# Designing a small helical binder for a DUF3786 protein

A surface that mixes greasy and charged side chains poses a chemical problem: a binder must cover the nonpolar parts without burying charges that have no partner. Our target, a DUF3786 domain-containing protein from Bacillota, offers such a surface. All structures and outcomes here are computed predictions, untested by experiment.

Target sequence: MVSLKTNLEAIEAMLYFWDATKDKEKVNEQFLNNLAELPVMKLVYDDEFTAESVRRILSGITNREPIRPANRKEGRFFNNNLWMLEDLSLTAEMAQPIKKLNLDALANELSQEFSQERKITVYFAPLHLEEVYVKPDALIINFFRLQPDFAGGVNVAGQPLLDYLTARLREMLG

Starting minibinder, 75 residues: FLKKIDVKNMTDEDFEDLLDFLMIFAWEKGELSKVKDVFKNSKKFDELKDQIIKNMGDKFYEDFMKYIKKLIKEN

Backbone model:
């Protein structure tokens, strides 16, 4: 039986961050620390992109302080966040479909194709260059790669989100 | 990252880095909204220079290039 669930903790934190920053409300350092330490974020950190990268860049953005990205991953993370702040209505169009995402039908379909016991969490996370990370029991989608289709859904890499997820999950299970 | 930029021998990757720093610089100046058309119409440095000057002005371009040269020197 294939079991799927969605985890949006990082995106819910980011939506708060973008709204508070736009409204010039204070975003305290403990909030940024907690965001940087979320399980999904720790799954994707490497030598170039770390919890300190996330904390430092978001702190600089919300406080309007100069930021110097150390590498391309930090630079893209910074720029991705700036675009969200520039257009909060687009940000909402990106977030609404994943808040409504229901994976039950897909889990049933995959359970008919694959007989193994498997639990996979589908995460969305505020990333950088990479479109997706695949871990043994996690599929992590770069939130910034979502493109609204203007019909209530989103595309990733030119495909409807559900089709994209199906293909990635079949690769993980196959 | 951004250690040397040679305008005459700029790779696609160097150009992408330059665009990323243009975003940061424009954001610091409160002019990020103007950069969209600059990115849309620029595939190489000569086009980028012309689009920055057209959409954001000569002074902005000169300040941006000083910013880039300072970043390169400090790395």
């Amino acid at each position: 039986m294939v079991s799927l669930k969605t985890n949006l903790e990082a995106i819910e934190a980011m939506l708060y961050f973008w709204d508070a920053t736009k409204d010039k409300e204070k975003v305290n350092e403990q909030f940024l620390n907690n965001l940087a330490e979320l399980p999904v974020m720790k799954l994707v950190y490497d030598d170039e992109f770390t919890a300190e990268s996330v904390r430092r860049i978001l702190s600089g953005i919300t406080n309007r302080e100069p930021i110097r990205p150390a590498n391309r991953k930090e630079g893209r993370f910074f720029n991705n966040n700036l675009w969200m702040l520039e257009d909060l209505s687009l940000t909402a169009e990106m977030a609404q479909p994943i808040k409504k995402l229901n994976l039950d039908a897909l889990a049933n379909e995959l359970s008919q194709e694959f007989s193994q016991e498997r639990k996979i969490t589908v995460y969305f996370a505020p990333l950088h260059l990479e479109e997706v990370y695949v871990k043994p029991d996690a599929l992590i989608i770069n939130f910034f790669r979502l493109q609204p289709d203007f019909a209530g859904g989103v595309n990733v890499a030119g495909q409807p989100l559900l089709d994209y997820l199906t293909a990635r999950l079949r690769e993980m299970l196959g | 990252f951004l250690k040397k930029i040679d305008v005459k021998n700029m790779t696609d990757e160097d150009f992408e880095d330059l665009l990323d720093f243009l975003m940061i610089f424009a954001w610091e100046k409160g002019e990020l909204s103007k950069v969209k058309d600059v990115f849309k119409n620029s595939k190489k440095f000569d086009e980028l220079k012309d689009q920055i000057i057209k959409n954001m002005g000569d002074k902005f371009y000169e300040d941006f290039m000083k910013y880039i040269k300072k970043l390169i020197k400090e790395n």

The target's site spans a loop from Arg64 to Asn71 and the helices beside it. Ile61, Pro69, Phe78, Leu82 and Trp83 supply nonpolar surface, while Arg68, Arg72 and Arg76 supply positive charge.

Each candidate is compared with the working design, the best so far, which is initially the starting sequence. Mutated residues always belong to the binder, and the partners they touch belong to the target.

## 1. F1L, E16L, M23I, E74F

Phe1, in a loop, rests on Asn71 and Arg72. In helix 1, Glu16 grazes Arg76, and Met23 lies against Asn79, Leu82 and Trp83. Glu74, in helix 4, forms a salt bridge with Arg68.

The combination is predicted to destabilize the complex greatly, leaving no reliable pose. Phenylalanine cannot replace the salt bridge, and branched isoleucine may fit poorly where flexible methionine lay.

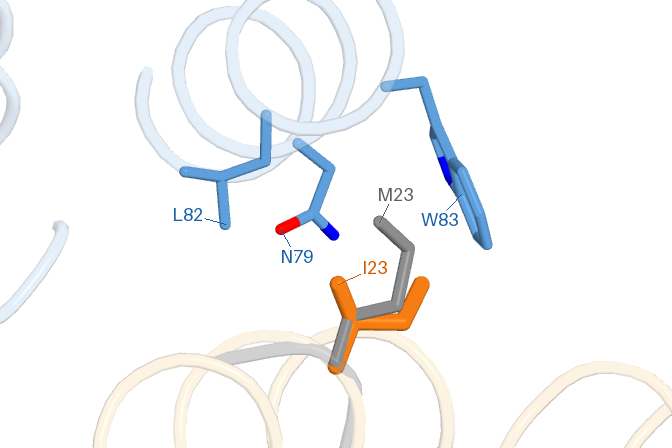
M23I beside target Asn79, Leu82 and Trp83, with the old side chain gray, the new one orange and target residues blue. Here and below, any dashes link polar atoms that lie close in one sampled model; some don't hold up in repeat predictions, and the text doesn't count them.

## 2. M23R, I24L, W27F, L32Q

Alongside Met23, Ile24 touches Pro69 and Phe78. Trp27 contacts Ile61, Arg64, Phe78 and Leu82 and hydrogen-bonds to the Arg64 backbone. Leu32, in helix 2, meets Leu82 and Glu86.

Severe destabilization is predicted, and the binder's placement becomes uncertain. Plausibly, arginine brings charge onto a greasy patch, while phenylalanine lacks tryptophan's breadth and hydrogen-bond donor.

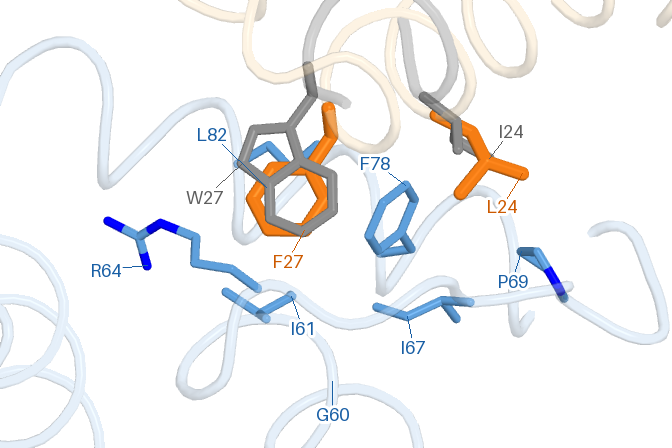
W27F and I24L near target Ile61, Arg64, Pro69, Phe78 and Leu82.

## 3. E13Q, M23F, E28K, L32I

Glu13 pairs with Arg72, and Glu28 leans on Pro66, both from helix 1. Met23 and Leu32 share Leu82.

These mutations are predicted to destabilize the complex strongly, and no convincing arrangement emerges. Removing two acids may be costly near so many arginines, though the altered packing could also be responsible.

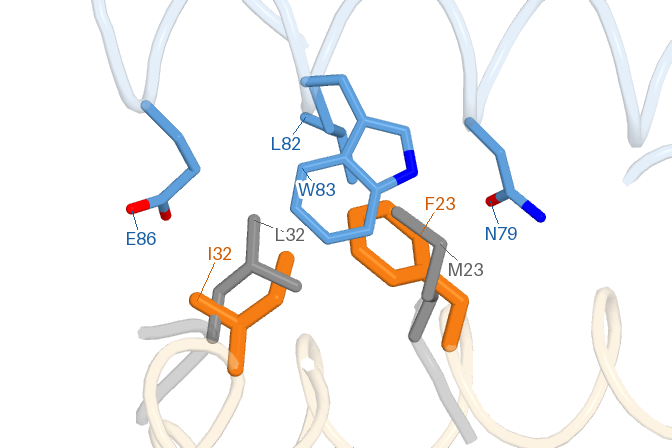
M23F and L32I near target Asn79, Leu82, Trp83 and Glu86.

## 4. E13D, M23F, W27Y, I72L

Glu13 bridges to Arg72, Met23 and Trp27 cover the patch around Leu82, and the binder's Ile72, in helix 4, has no lasting partner.

The prediction is a large destabilization with no dependable pose. The swaps preserve charge or hydrophobic character, which suggests that length and shape matter too.

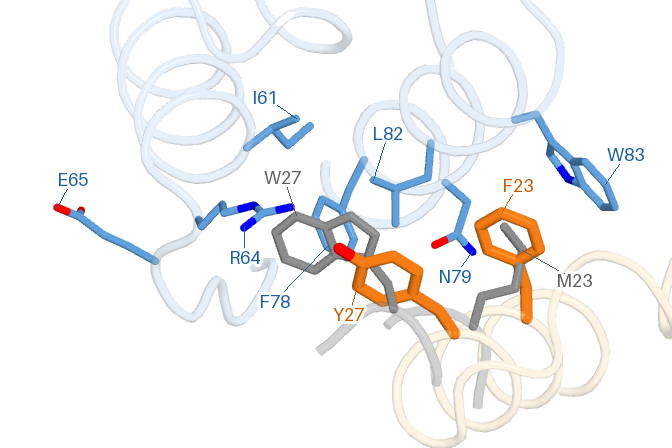
W27Y and M23F near target Ile61, Arg64, Phe78, Leu82 and Trp83.

## 5. D17E

Asp17, in helix 1, lies against Arg72 and forms a salt bridge with it.

Predicted stability is essentially unchanged, so the mutation is not kept. Glu17 still touches Arg72, but the binder's Glu16 now bridges to Arg72 and Arg76. Trp27 loses its hydrogen bond, and the binder's Val35 leaves Trp83. Gains and losses seem to cancel.

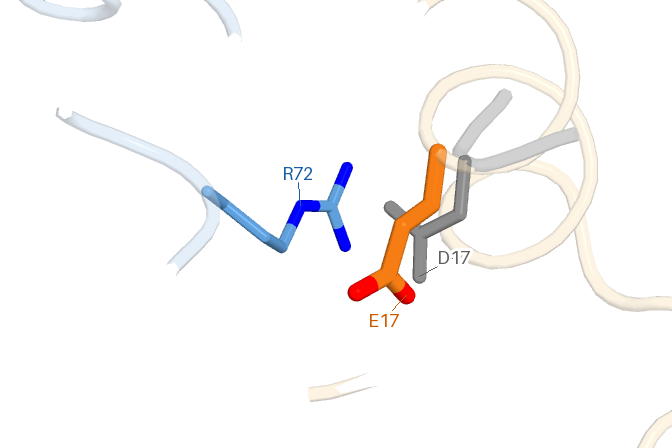
D17E beside target Arg72.

## 6. E16Q, I24L, S33L, N75A

Glu16 brushes Arg76, and Ser33, in helix 2, brushes Glu86. Ile24 sits on Pro69 and Phe78, while the terminal Asn75 hydrogen-bonds to Arg68.

This candidate is predicted to destabilize the complex sharply, and its contacts cannot be trusted. Leucine branches differently from isoleucine and may fit less well, but alanine also forfeits a side-chain hydrogen bond.

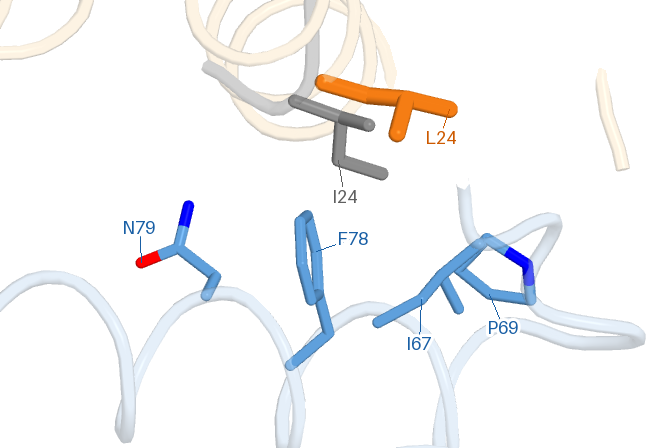
I24L among target Ile67, Pro69, Phe78 and Asn79.

## 7. F1M

Phe1 covers Asn71 and Arg72 from the binder's N-terminus.

The complex is predicted to be about as stable as before, and Phe1 stays. Met1 keeps both partners and adds Ala70, while Val35 loses Trp83. An aromatic ring appears dispensable here.

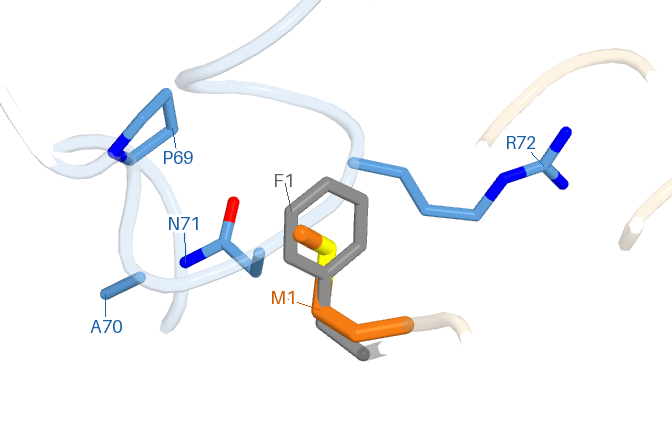
F1M beside target Pro69, Ala70, Asn71 and Arg72.

## 8. F1M, E13W, I24A, N75D

Phe1 and Glu13 both touch Arg72, Ile24 covers Pro69 and Phe78, and Asn75 bonds to Arg68.

A major destabilization is predicted, without a credible pose. Because F1M alone is neutral, suspicion falls on the others: alanine probably leaves a gap, and tryptophan removes a charge pair.

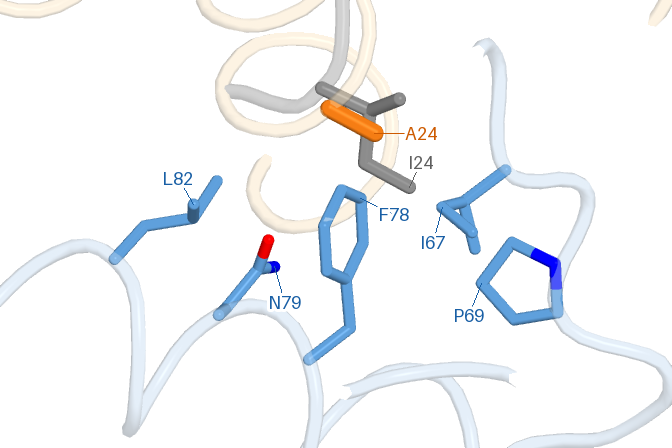
I24A near target Pro69, Phe78 and Leu82.

## 9. D17N, D20S, L32N, E74K

Asp17, Asp20 and Glu74 pair with Arg72, Arg76 and Arg68, respectively. Asp20, in helix 1, also hydrogen-bonds to Asn79, and Leu32 touches Leu82 and Glu86.

Together they are predicted to destabilize the complex greatly, leaving the docking unresolved. Stripping several acids at once, and facing Arg68 with lysine, probably spoils the charge match.

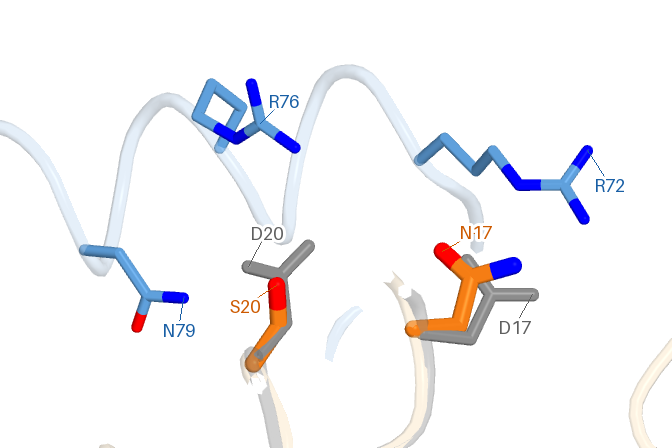
D20S and D17N overlaid on the earlier pose, near target Arg72, Arg76 and Asn79.

## 10. E74P

Glu74 reaches from the end of helix 4 to form its salt bridge with Arg68.

Proline is predicted to destabilize the complex, clearly though less drastically, and the pose is uncertain. It removes the charge and a backbone hydrogen-bond donor, so either lost pairing or a distorted helix could explain this.

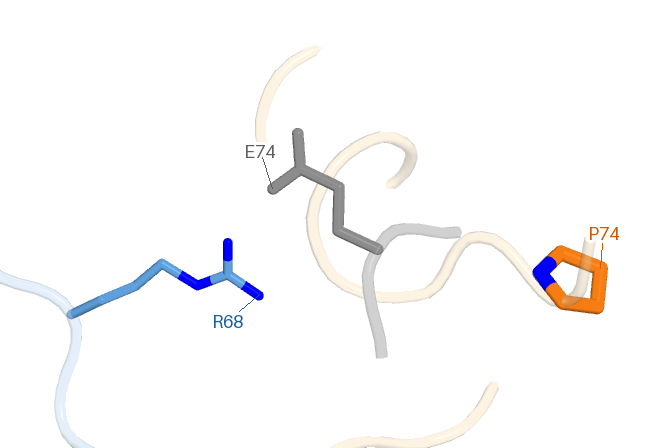
E74P overlaid on the earlier pose, beside target Arg68.

## 11. I24E, E28Q, E74D

Ile24 contacts Pro69 and Phe78, Glu28 contacts Pro66, and Glu74 pairs with Arg68.

The predicted destabilization is large, and no firm binding mode remains. Burying a carboxylate against nonpolar rings is a likely penalty, and the shorter Asp74 may also miss its partner.

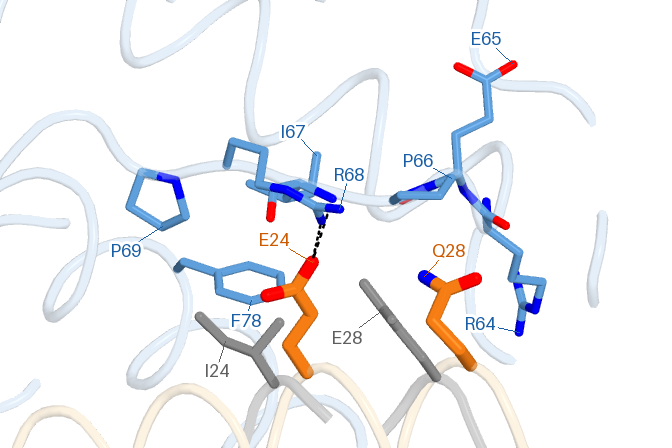
I24E and E28Q near target Pro66, Pro69 and Phe78.

## 12. L19M, D20E, L32P

Leu19, in helix 1, has no steady partner. Asp20 engages Arg76 and Asn79, and Leu32 touches Leu82 and Glu86.

This set is predicted to stabilize the complex greatly and becomes the working design. Glu20 keeps the salt bridge, packing and backbone hydrogen bond, but drops the other bond to Asn79. Pro32 touches only Glu86, Met19 stays off the target, and the binder's Phe21 gains Pro69.

Proline often suits the start of a helix and may brace helix 2, while longer Glu20 may let helix 1 settle differently. Neither contribution is isolated.

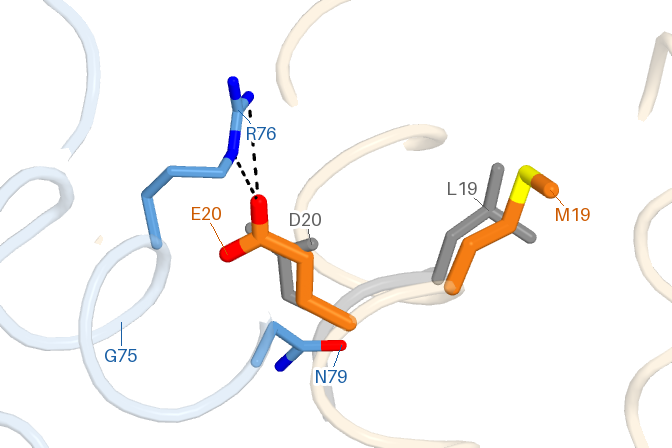
D20E and L19M near target Gly75, Arg76 and Asn79.

## 13. M23Y

Met23 still lies against Asn79, Leu82 and Trp83.

Tyrosine alone is predicted to destabilize the complex severely, with no trustworthy placement. The space probably needs a slender, flexible, nonpolar chain, which also fits the earlier results for candidates carrying isoleucine, arginine or phenylalanine here.

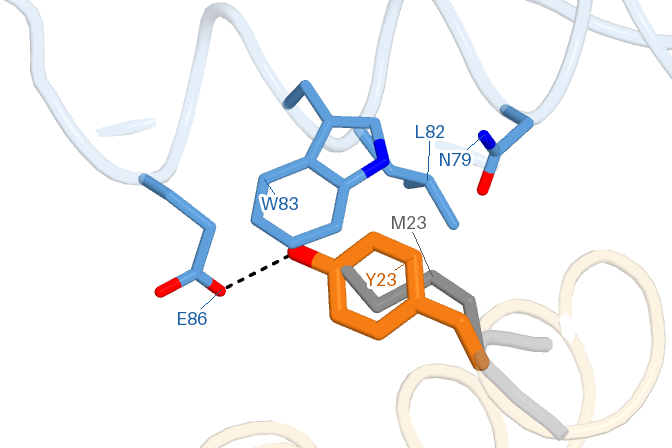
M23Y beside target Asn79, Leu82, Trp83 and Glu86.

## 14. I24L, E28K, N75P

Ile24 rests on Pro69 and Phe78, and Glu28 on Pro66. Asn75 no longer has a stable contact.

Strong destabilization is predicted, and the interface is undefined. Leu24 is again a suspect, although Lys28 also adds positive charge near the target's arginine-bearing loop.

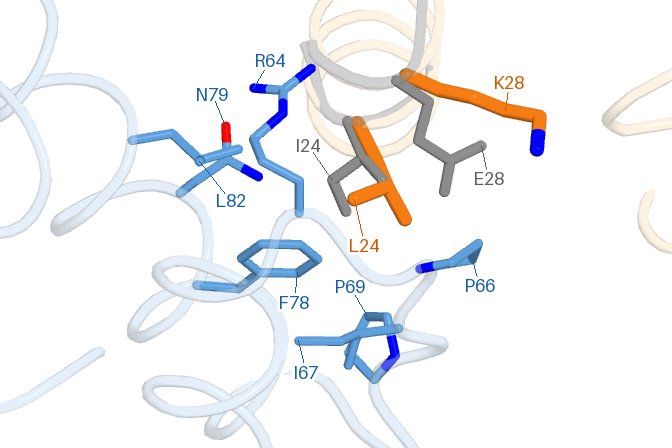
I24L and E28K overlaid on the earlier pose, near target Arg64, Pro66, Pro69 and Phe78.

## 15. K44N

Lys44 sits in a binder loop and makes no persistent contact with the target.

The mutation is predicted to stabilize the complex appreciably and joins the working design. Asn44 has no steady partner either, so contacts do not explain the gain. Loop geometry or reduced positive charge might contribute.

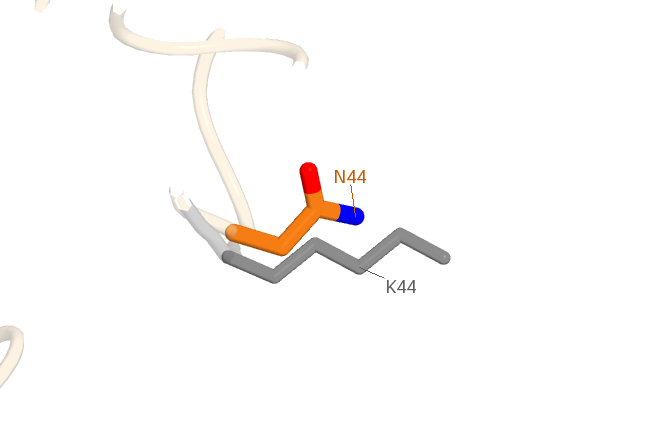
K44N, with no target residue close enough to draw.

## 16. F1M, I24L, P32R, S33I

Phe1 now touches Pro69 as well as Asn71 and Arg72. Ile24 meets Pro69 and Phe78, Pro32 meets Glu86, and Ser33 only skims that glutamate.

The changes are predicted to destabilize the complex heavily, giving no secure pose. Any attraction between Arg32 and Glu86 seems insufficient to offset possible costs from losing proline or reshaping position 24.

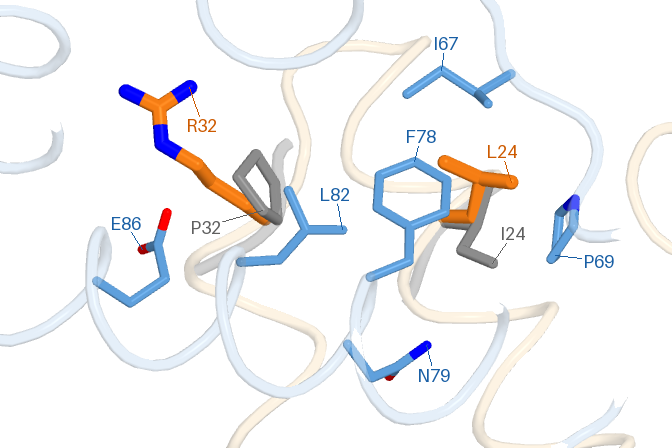
I24L and P32R overlaid on the earlier pose, near target Pro69, Phe78, Leu82 and Glu86.

## 17. F1L, E13P, E20Y, K36R

Phe1 and Glu13 contact Arg72, Glu20 engages Arg76 and Asn79, and Lys36, in helix 2, lies on Trp83.

A steep destabilization is predicted, with the binder's position in doubt. Tyrosine may be too bulky against the target helix, and Pro13 removes a salt bridge.

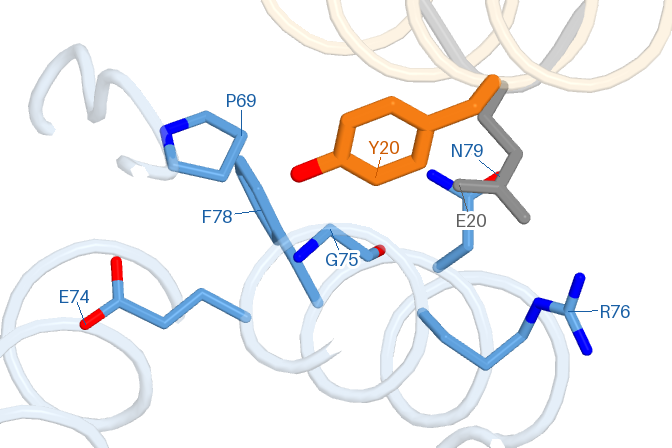
E20Y overlaid on the earlier pose, near target Gly75, Arg76, Phe78 and Asn79.

## 18. D17E, E20I, N41K, K69E

Asp17 pairs with Arg72. Glu20 pairs with Arg76 and bonds to Asn79. Asn41 in helix 2 and Lys69 in helix 4 lack steady partners.

The candidate is predicted to stabilize the complex appreciably, and all four mutations are kept. Ile20 gives up the salt bridge, settles against Gly75 and retains a backbone hydrogen bond with Asn79. Glu17 only packs against Arg72, while Glu16 gains a salt bridge to it. Lys41 and Glu69 remain uninvolved.

Glycine leaves room that isoleucine may fill well while Glu16 serves the arginines, but the credit cannot be assigned to one mutation.

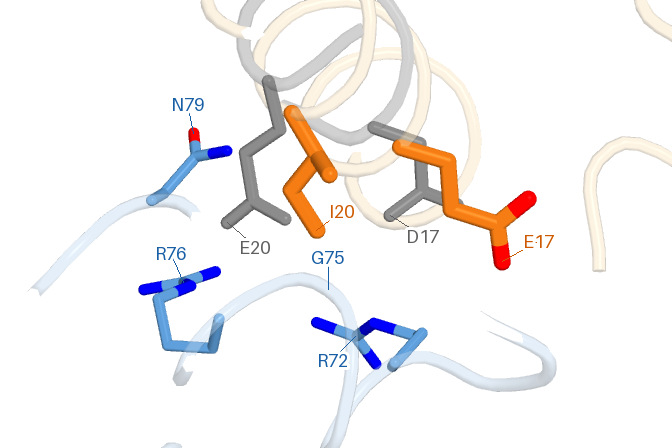
E20I and D17E near target Arg72, Gly75, Arg76 and Asn79.

## What the target wants

Candidate 18 is the best design overall, with a confidently modelled interface and a complex predicted to be far more stable than the starting one. It carries D17E, L19M, D20I, L32P, N41K, K44N and K69E.

Final sequence: FLKKIDVKNMTDEDFEELMIFLMIFAWEKGEPSKVKDVFKKSKNFDELKDQIIKNMGDKFYEDFMKYIEKLIKEN

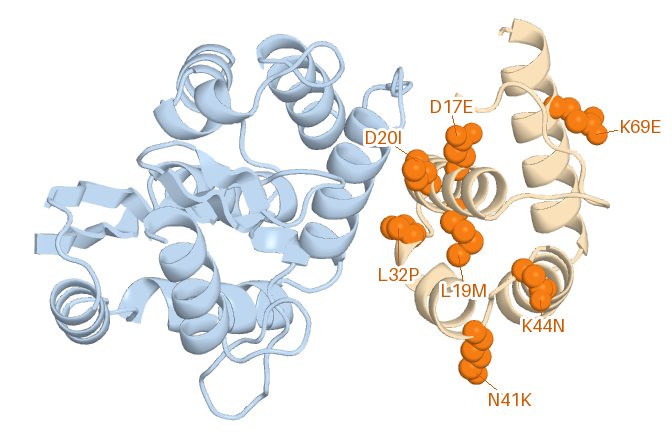
The final complex, with the target pale blue, the binder pale orange and side chains changed from the start as orange spheres.

The predictions favor a precisely shaped nonpolar core on the binder: flexible Met23 against Leu82 and Trp83, branched Ile24 against Pro69 and Phe78, and broad Trp27 reaching Ile61 and the Arg64 backbone. Only position 23 was tested singly. Phe1 and Phe21 also cover Pro69, while Val35, Lys36 and Phe39 meet Trp83.

Around this core, they favor acids that meet the target's arginines, with Glu16 facing Arg72 and Arg76, and Glu74 facing Arg68. Binder position 20 accepts an acid or isoleucine, and proline at 32 and asparagine at 44 accompany predicted gains.

They disfavor tyrosine at 23 and proline at 74. Less directly, they warn against burying charge in the core, removing several acids together, or assuming that a similar side chain will fit at 24 or 27.